The target was a helix-turn-helix transcriptional regulator from Cyanophyceae: MSNDVPQSKESPLKRRREELGLTQRDIGLALGKTDQTISNWETGIYEPKMTPREFKKLCKVLQWSLEDIPEDFGPPAFSKA

The starting binder was an antibody Fv, with heavy (H:) and light (L:) chains each numbered sequentially: VH: QVQLQQSGSEMARPGASVKLPCKASGDSSTFAYIHWVKQRHGHGPEWIGNIITTVEYINYAEKFKNKVTLTVDRSSRTVYMHLSRLTSEDSAVYYCTRLGGFISNGYWGQGTSLTVSS VL: DILMTQTPLSLPVSLGDQASISCRSSQNLLNHNDEPYLEWYLQRPGQSPKLLIYKVSNRASGVPDRFSGSGSGTDFTLKISRVEAEDLGIYYCFQDFDYPRTFGGGTKLEIK

Co-folded model of the target and the binder:
């Protein structure tokens, strides 16, 4: 059991995508990326890399303001509050 | 509670065009991603296409590519489905919906009944 | 296109019966995270479809626990443990895995 318990262990990208009803393929197609790339961002296997144009588009798709943008798209590393 | 508002009935003559509205109310998530579905009387639903409204990214099923155009007016939170060159085969109920129930029951409009008659 | 095949086309029941509806997809519906994109809808007469089950086995909000979904790969089942009058209508399976999205042909649950 974690000794400093944040309640959510899930990818912020996945959570937001699912809140909006979007599949990984939906996001991939909108950005010109594969659904595998979106999956890799959600699992934390790869650090997301994209052009500023692609990032602006992602933020519009997910309706993220600057304050909404998570530092990591994958599951958060455990941290002591 | 009604989240996606559609007109109830529309009538058109063959060869005409029609513009079917789907107006979202509630929070921005309801409007983010809208699908359209056709259902002819006595038949199952057919997926027409969808739109990611904030970037106007649109996908169509191949059979509808030359029949349907989706547009959005973000200020009125309304998606429009334009149907062109109408025939009697276009007579159906057309639903707009947020498909996928990852968090909720989904949001389906009540449907617009389109009748195309000479 | 992913073909969604439902059986039976018509399922006559008495109230209180158990009902079982089958759906088979022409392709596996799992994404790269092994999440299945299979849903079940009920359309009552004169109404819009209503989501019952998402991701094969998760009940949507407000759906009674007499509804259960199961399956894997390409074979999926919706079960109703005790049919009530409000359960009558046409059931559709649906895949949200690939473009174009597709529905099954429907199963009409009706009184004998």
């Amino acid at each position: 059991m974690s000794n400093d318990v944040p309640q959510s262990k899930e990818s912020p990208l996945k959570r937001r995508r699912e809140e909006l009803g979007l599949t990984q393929r939906d996001i991939g197609l909108a950005l010109g990326k594969t659904d595998q790339t979106i999956s890799n961002w959600e699992t934390g296997i790869y650090e997301p890399k994209m052009t500023p144009r692609e990032f602006k588009k992602l933020c519009k798709v997910l309706q993220w303001s600057l304050e909404d943008i998570p530092e990591d798209f994958g599951p958060p590393a455990f941290s002591k509050a | 509670q009604v989240q996606l508002q559609q007109s109830g009935s529309e009538m058109a003559r063959p060869g005409a065009s029609v513009k079917l509205p789907c107006k979202a109310s509630g929070d921005s998530s309801t409007f983010a991603y809208i699908h359209w579905v056709k259902q002819r009387h006595g038949h199952g639903p057919e997926w027409i296409g969808n739109i990611i409204t904030t970037v106007e990214y649109i996908n169509y099923a191949e059979k509808f590519k030359n029949k349907v155009t989706l547009t959005v007016d973000r200020s009125s939170r309304t998606v429009y489905m334009h149907l062109s060159r109408l025939t009697s085969e276009d007579s159906a109920v057309y639903y707009c919906t947020r498909l996928g129930g990852f968090i909720s029951n989904g949001y389906w409009g009540q449907g617009t009944s389109l009748t195309v008659s000479s | 296109d992913i073909l969604m095949t439902q059986t039976p086309l018509s399922l006559p029941v008495s109230l209180g019966d158990q009902a079982s509806i089958s759906c088979r997809s022409s392709q596996n519906l799992l994404n790269h995270n092994d999440e299945p994109y299979l849903e079940w809808y009920l359309q009552r007469p004169g109404q819009s479809p209503k989501l019952l089950i998402y991701k094969v086995s998760n009940r949507a909000s407000g759906v009674p626990d007499r509804f259960s979904g199961s399956g894997s790969g390409t074979d999926f089942t919706l079960k109703i443990s005790r049919v009530e009058a409000e359960d009558l209508g046409i059931y559709y399976c649906f895949q949200d895995f690939d473009y174009p999205r597709t529905f099954g042909g429907g199963t009409k649950l009706e009184i004998k």

Every structure and outcome here was computed, not measured.

The first step was H:Ile52→Lys/H:Leu99→Val, which was predicted to hinder binding severely. H:Ile52, in CDR-H2, had rested against the target's Leu22 and Val61, while H:Leu99 only grazed Gly21. The variant could not be placed reliably, perhaps because lysine brought a charge to a hydrophobic patch. The starting design remained the reference.

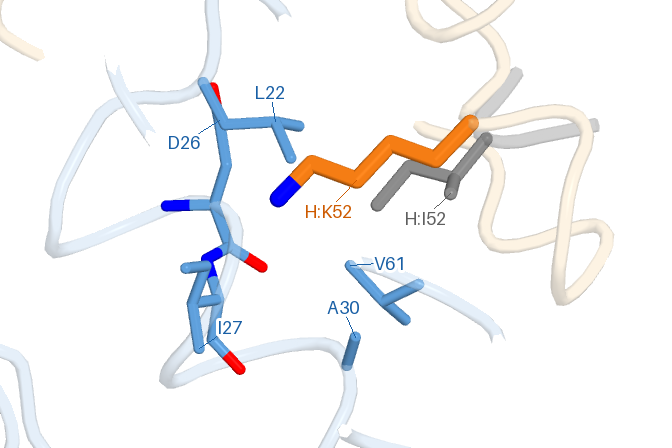
H:Ile52→Lys overlaid on the earlier pose, with the old side chain gray, the new one orange, and target residues including Leu22 and Val61 blue. Here and below, any dashes link polar atoms that lie close in one sampled model; the text goes by what most predictions agree on, which may be fewer bonds.

Modeling suggested that, upon H:Phe102→Gly/L:Asn33→Gln, the binder gained affinity. Glycine gave up the CDR-H3 ring's packing against target Glu18 and Gly21. In CDR-L1, the longer amide kept its hydrogen bond to Ser39, traded Gln24 for Lys14 and Glu42, and touched Thr43. H:Arg98 also gained a bond to the Glu19 backbone. Extra reach may have helped, though neither mutation was tested alone. Both entered the reference.

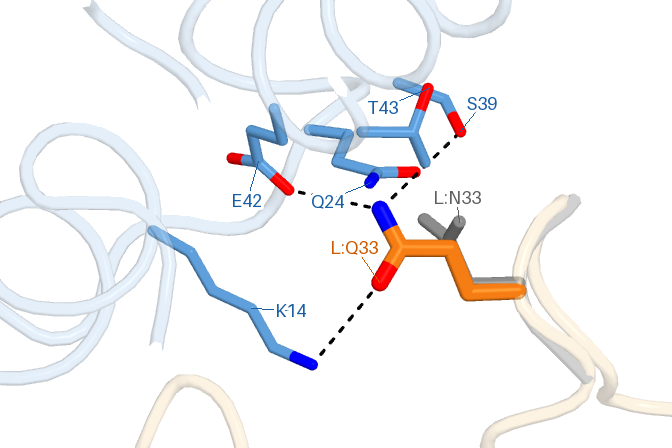
L:Asn33→Gln with target Lys14, Gln24, Ser39, Glu42 and Thr43.

With L:Asp98→Ile/L:Arg101→Gln, predicted affinity diminished versus the reference. These CDR-L3 residues had formed salt bridges with the target's Arg25 and Asp26, respectively. Their neutral replacements merely brushed Arg25, suggesting that complementary charges mattered here. The pair was dropped.

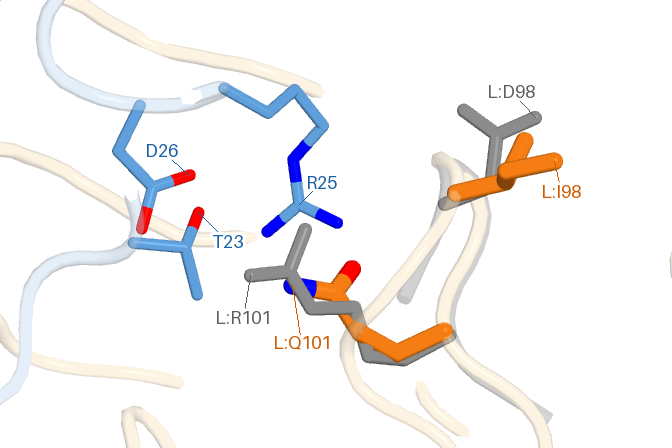
L:Asp98→Ile/L:Arg101→Gln with target Thr23, Arg25 and Asp26.

For this binder, L:His32→Leu/L:Gln33→Thr was predicted to hinder binding. Leucine still touched target Gln36 but could not reproduce histidine's hydrogen bonds to it and Asp35. Threonine seemed too short to engage glutamine's partners. The reference stood.

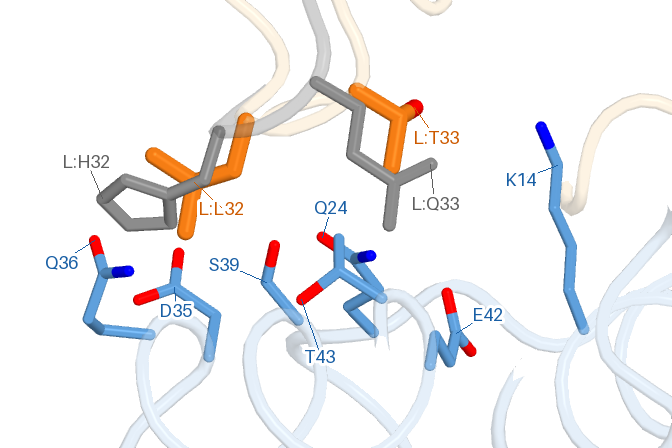
L:His32→Leu/L:Gln33→Thr with target Lys14, Asp35, Gln36, Ser39 and Glu42.

Upon H:Arg98→His/L:Asp98→Phe, modeling suggested, the binder lost a great deal of affinity. Arginine had hydrogen-bonded to the target backbone at Glu19 and Leu20, whereas histidine found no lasting contact. Phenylalanine removed the salt bridge to Arg25. Either loss could have contributed, and neither mutation was kept.

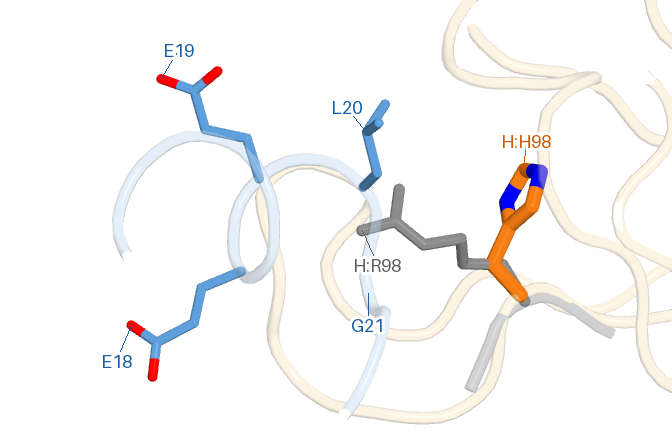
H:Arg98→His with target Glu18, Glu19, Leu20 and Gly21.

After H:Ala32→Lys/H:Tyr33→Phe, computed affinity fell far below the reference. In CDR-H1, alanine had sat against target Leu20, while tyrosine covered Gly21 and Leu22 and hydrogen-bonded to Asp26. A long, charged lysine may have suited alanine's site poorly, but without a reliable pose that remained conjecture. The variant was discarded.

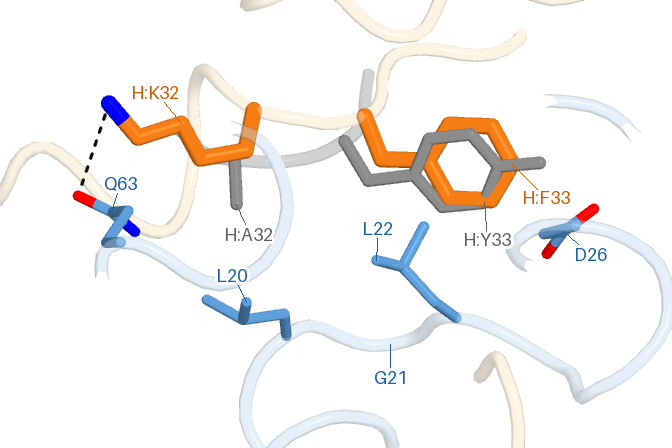
H:Ala32→Lys/H:Tyr33→Phe with target Leu20, Gly21, Leu22 and Asp26.

The next step, H:Ile103→Phe/L:Arg101→Gly, was predicted to hinder binding greatly and was set aside. Phenylalanine kept the contact with target Glu18 and added Gly21, but glycine abolished the salt bridge to Asp26. As with the earlier glutamine, losing that bridge was a plausible cause.

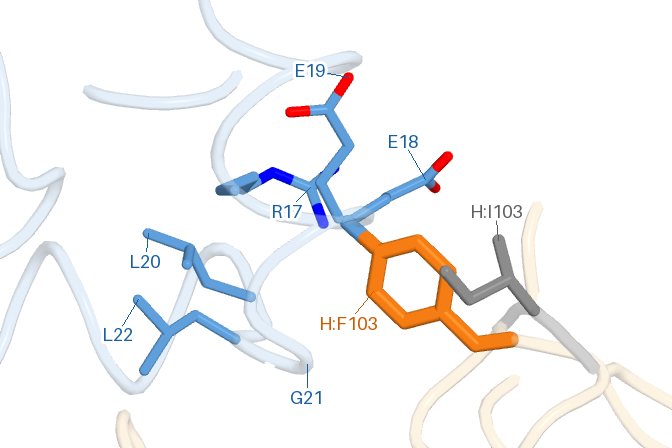
H:Ile103→Phe with the target stretch from Arg17 to Leu22.

Modeling suggested that, upon H:Tyr57→Phe alone, the binder gained affinity. This CDR-H2 ring stayed against target Leu29 and Ala30 while losing its hydrogen bond to the Leu29 backbone. Perhaps that bond had not repaid the cost of stripping water from the hydroxyl. Phenylalanine joined the reference.

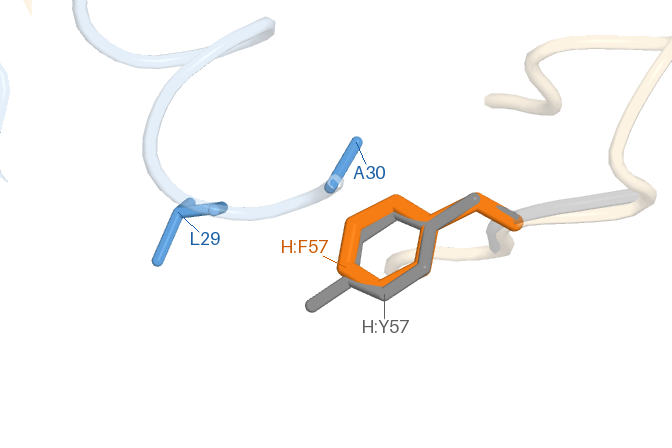
H:Tyr57→Phe with target Leu29 and Ala30.

For L:His32→Asn/L:Glu35→Asp, predicted affinity was lower than the reference's. Asparagine bonded to target Gln24 instead of Asp35 and Gln36. The shortened acid lost its salt bridge to Lys14, and although neighboring L:Asp34 took it over, that apparently did not compensate. The pair was not kept.

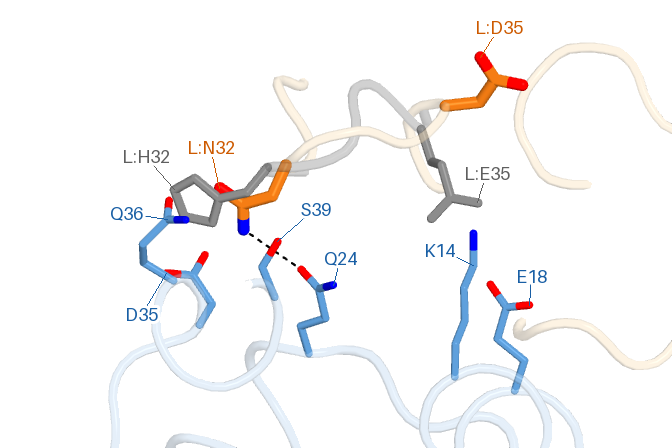
L:His32→Asn/L:Glu35→Asp with target Lys14, Gln24, Asp35 and Gln36.

In this binder, L:Asn31→Gly/L:Tyr99→Phe was expected to hinder binding. Phenylalanine still lay against target Arg25 and Leu29 but lost the hydrogen bond to Asp26, so this hydroxyl may have been useful. L:Asn31 had only skimmed Gln24, though glycine could have loosened its loop. The reference was unchanged.

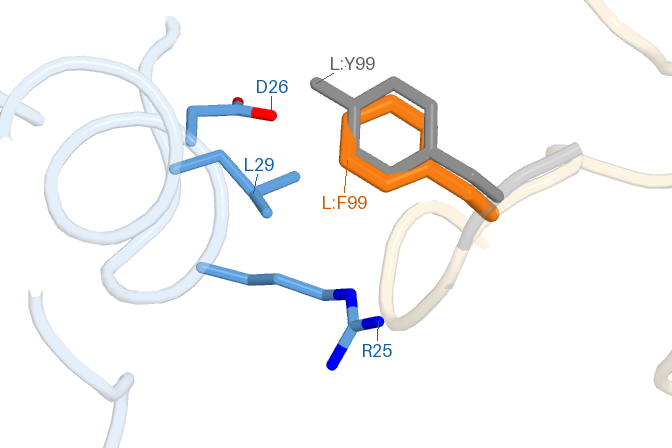
L:Tyr99→Phe with target Arg25, Asp26 and Leu29.

Upon H:Tyr33→Leu/L:His32→Asn, the modeled binder gained affinity. Leucine retained only the packing against target Leu22, and asparagine now hydrogen-bonded to Gln36. These sparser contacts did not explain the gain. They did show that the tyrosine's bond to Asp26 was dispensable, and asparagine's acceptance here cast suspicion on the earlier L:Glu35→Asp. Both mutations were carried forward.

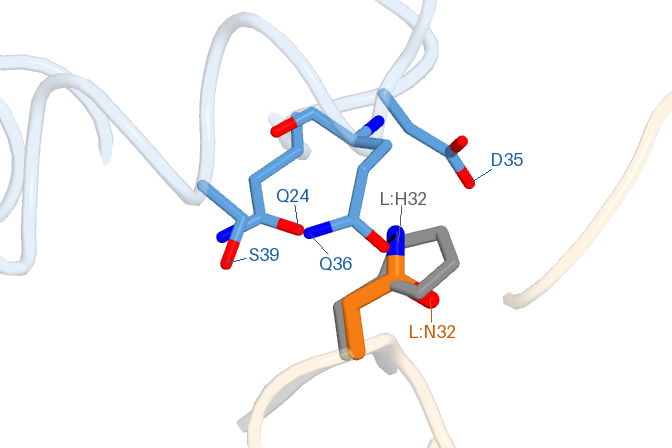
L:His32→Asn with target Gln24, Asp35, Gln36 and Ser39.

With H:Ala32→Met/L:Asn32→Gln, predicted affinity dropped far below the reference. Methionine spread from target Leu20 to Leu22, Val61 and Gln63, but the backbone bond from H:Ser28 to Gln63 disappeared, possibly through crowding. Glutamine touched more of the target yet lacked asparagine's bond to Gln36. Neither was retained.

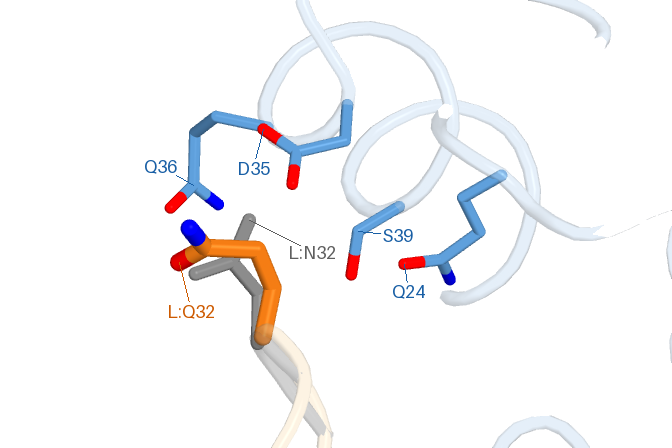
L:Asn32→Gln with target Gln24, Asp35, Gln36 and Ser39.

For this binder, H:Ser28→Leu/H:Thr54→Gln was predicted to be roughly binding-neutral. Leucine preserved the backbone bond to target Gln63. Side-chain hydrogen bonds to Gln63 and the Lys60 backbone gave way to packing, seemingly an even trade. The reference stayed in place.

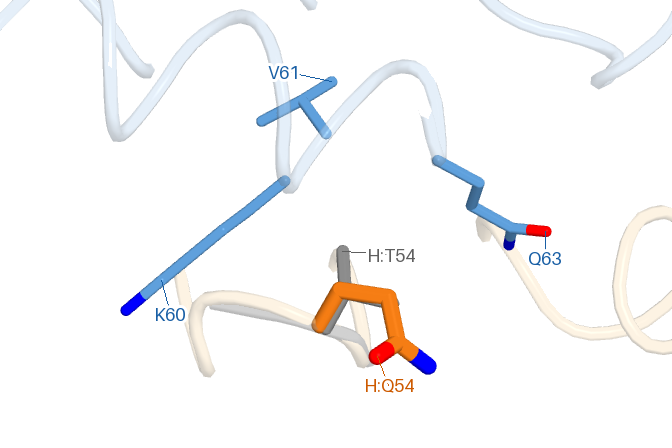
H:Thr54→Gln with target Lys60, Val61 and Gln63.

Modeling suggested that, upon H:Ser29→Tyr/H:Asn59→Glu, the binder lost substantial affinity. Both positions had scarcely met the target; now tyrosine leaned on Arg16 and Leu20, and glutamate on Leu29. A charge beside leucine may have been costly, but the contacts gave no clear explanation. The pair was dropped.

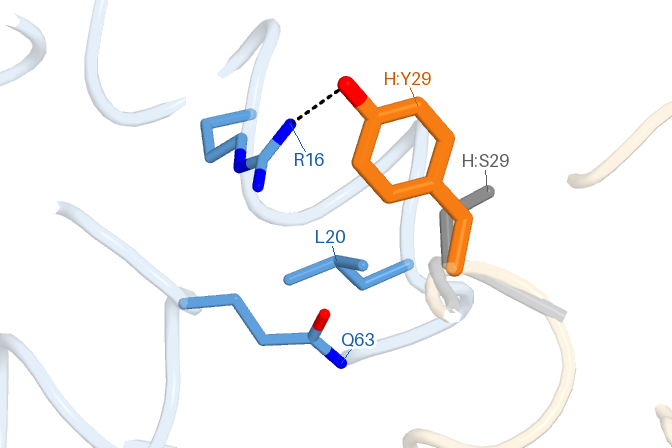
H:Ser29→Tyr with target Arg16, Leu20 and Gln63.

After H:Val55→Trp/H:Phe57→Met, computed affinity was sharply diminished, and the reference held. Tryptophan kept target Lys60 and Val61 and added Lys57, while methionine still met Leu29 and Ala30. With no partner lost, poorer shape matching was only a guess.

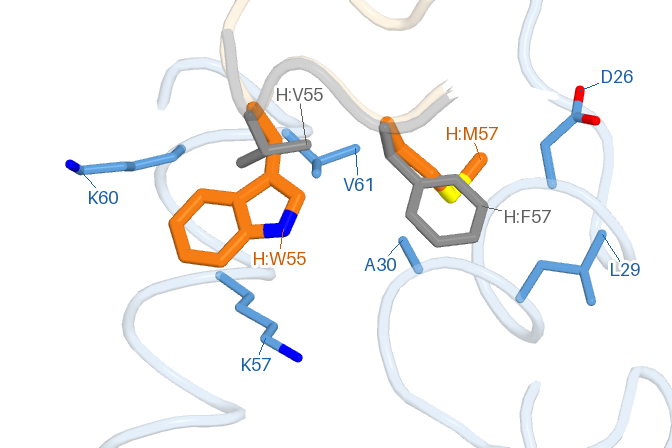
H:Val55→Trp/H:Phe57→Met with target Leu29, Ala30, Lys57, Lys60 and Val61.

The step H:Val55→Asp/L:Glu35→Tyr was predicted to hinder binding and was not adopted. Aspartate gained a salt bridge to target Lys57 but put a charge against Val61. Tyrosine surrendered the Lys14 bridge to L:Asp34, and L:Gln33 lost its bonds to Lys14 and Glu42. Disturbing that network probably contributed.

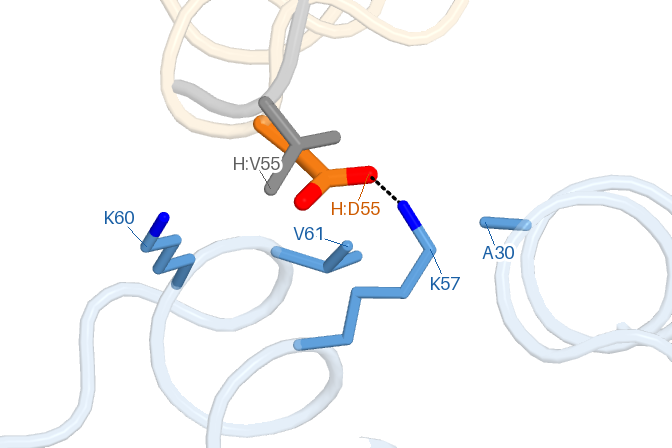
H:Val55→Asp with target Ala30, Lys57, Lys60 and Val61.

Upon L:Asn32→Ser/L:Tyr99→Val, the modeled binder lost affinity. Serine bonded to target Ser39 instead of Gln36. Valine hardly reached Arg25 and Leu29 and offered Asp26 no hydrogen bond, again suggesting a preference for tyrosine. Neither mutation was kept.

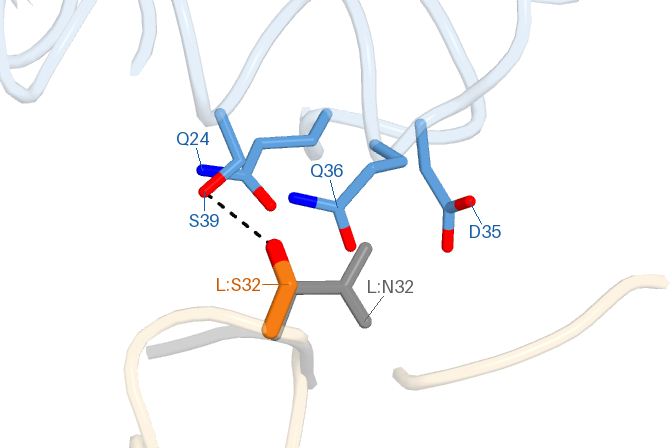
L:Asn32→Ser with target Gln24, Asp35, Gln36 and Ser39.

The best design therefore carried H:Tyr33→Leu/H:Tyr57→Phe/H:Phe102→Gly/L:His32→Asn/L:Asn33→Gln. Its interface was confidently modeled, and it was predicted to bind far better than the start.

Its sequence was: VH: QVQLQQSGSEMARPGASVKLPCKASGDSSTFALIHWVKQRHGHGPEWIGNIITTVEFINYAEKFKNKVTLTVDRSSRTVYMHLSRLTSEDSAVYYCTRLGGGISNGYWGQGTSLTVSS VL: DILMTQTPLSLPVSLGDQASISCRSSQNLLNNQDEPYLEWYLQRPGQSPKLLIYKVSNRASGVPDRFSGSGSGTDFTLKISRVEAEDLGIYYCFQDFDYPRTFGGGTKLEIK

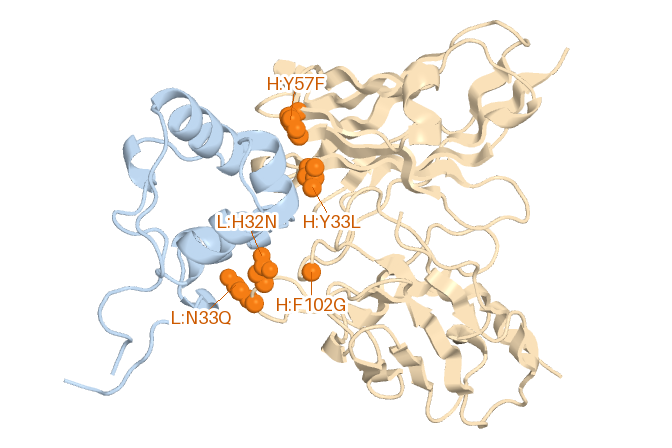
The final complex, with the target pale blue, the binder pale orange and the mutated side chains as orange spheres.

So what did this target want? Against its Leu20, Leu22, Leu29, Ala30 and Val61, the predictions favored nonpolar heavy-chain residues: small H:Ala32, aliphatic H:Leu33, H:Ile52 and H:Val55, and aromatic H:Phe57. On its polar surface, they favored matched charges, pairing L:Asp98 with Arg25, L:Arg101 with Asp26 and L:Glu35 with Lys14. They also favored hydrogen-bonding groups of suitable reach: L:Asn32 to Gln36, L:Gln33 to Lys14, Ser39 and Glu42, L:Tyr99 to Asp26, and H:Arg98 to the Glu19 backbone.

The predictions disfavored breaking those salt bridges, putting charge on the hydrophobic patch, or enlarging H:Ala32 and H:Val55, even when that added contacts. Only H:Tyr57→Phe was tested alone, so the other preferences remained inferences from paired mutations.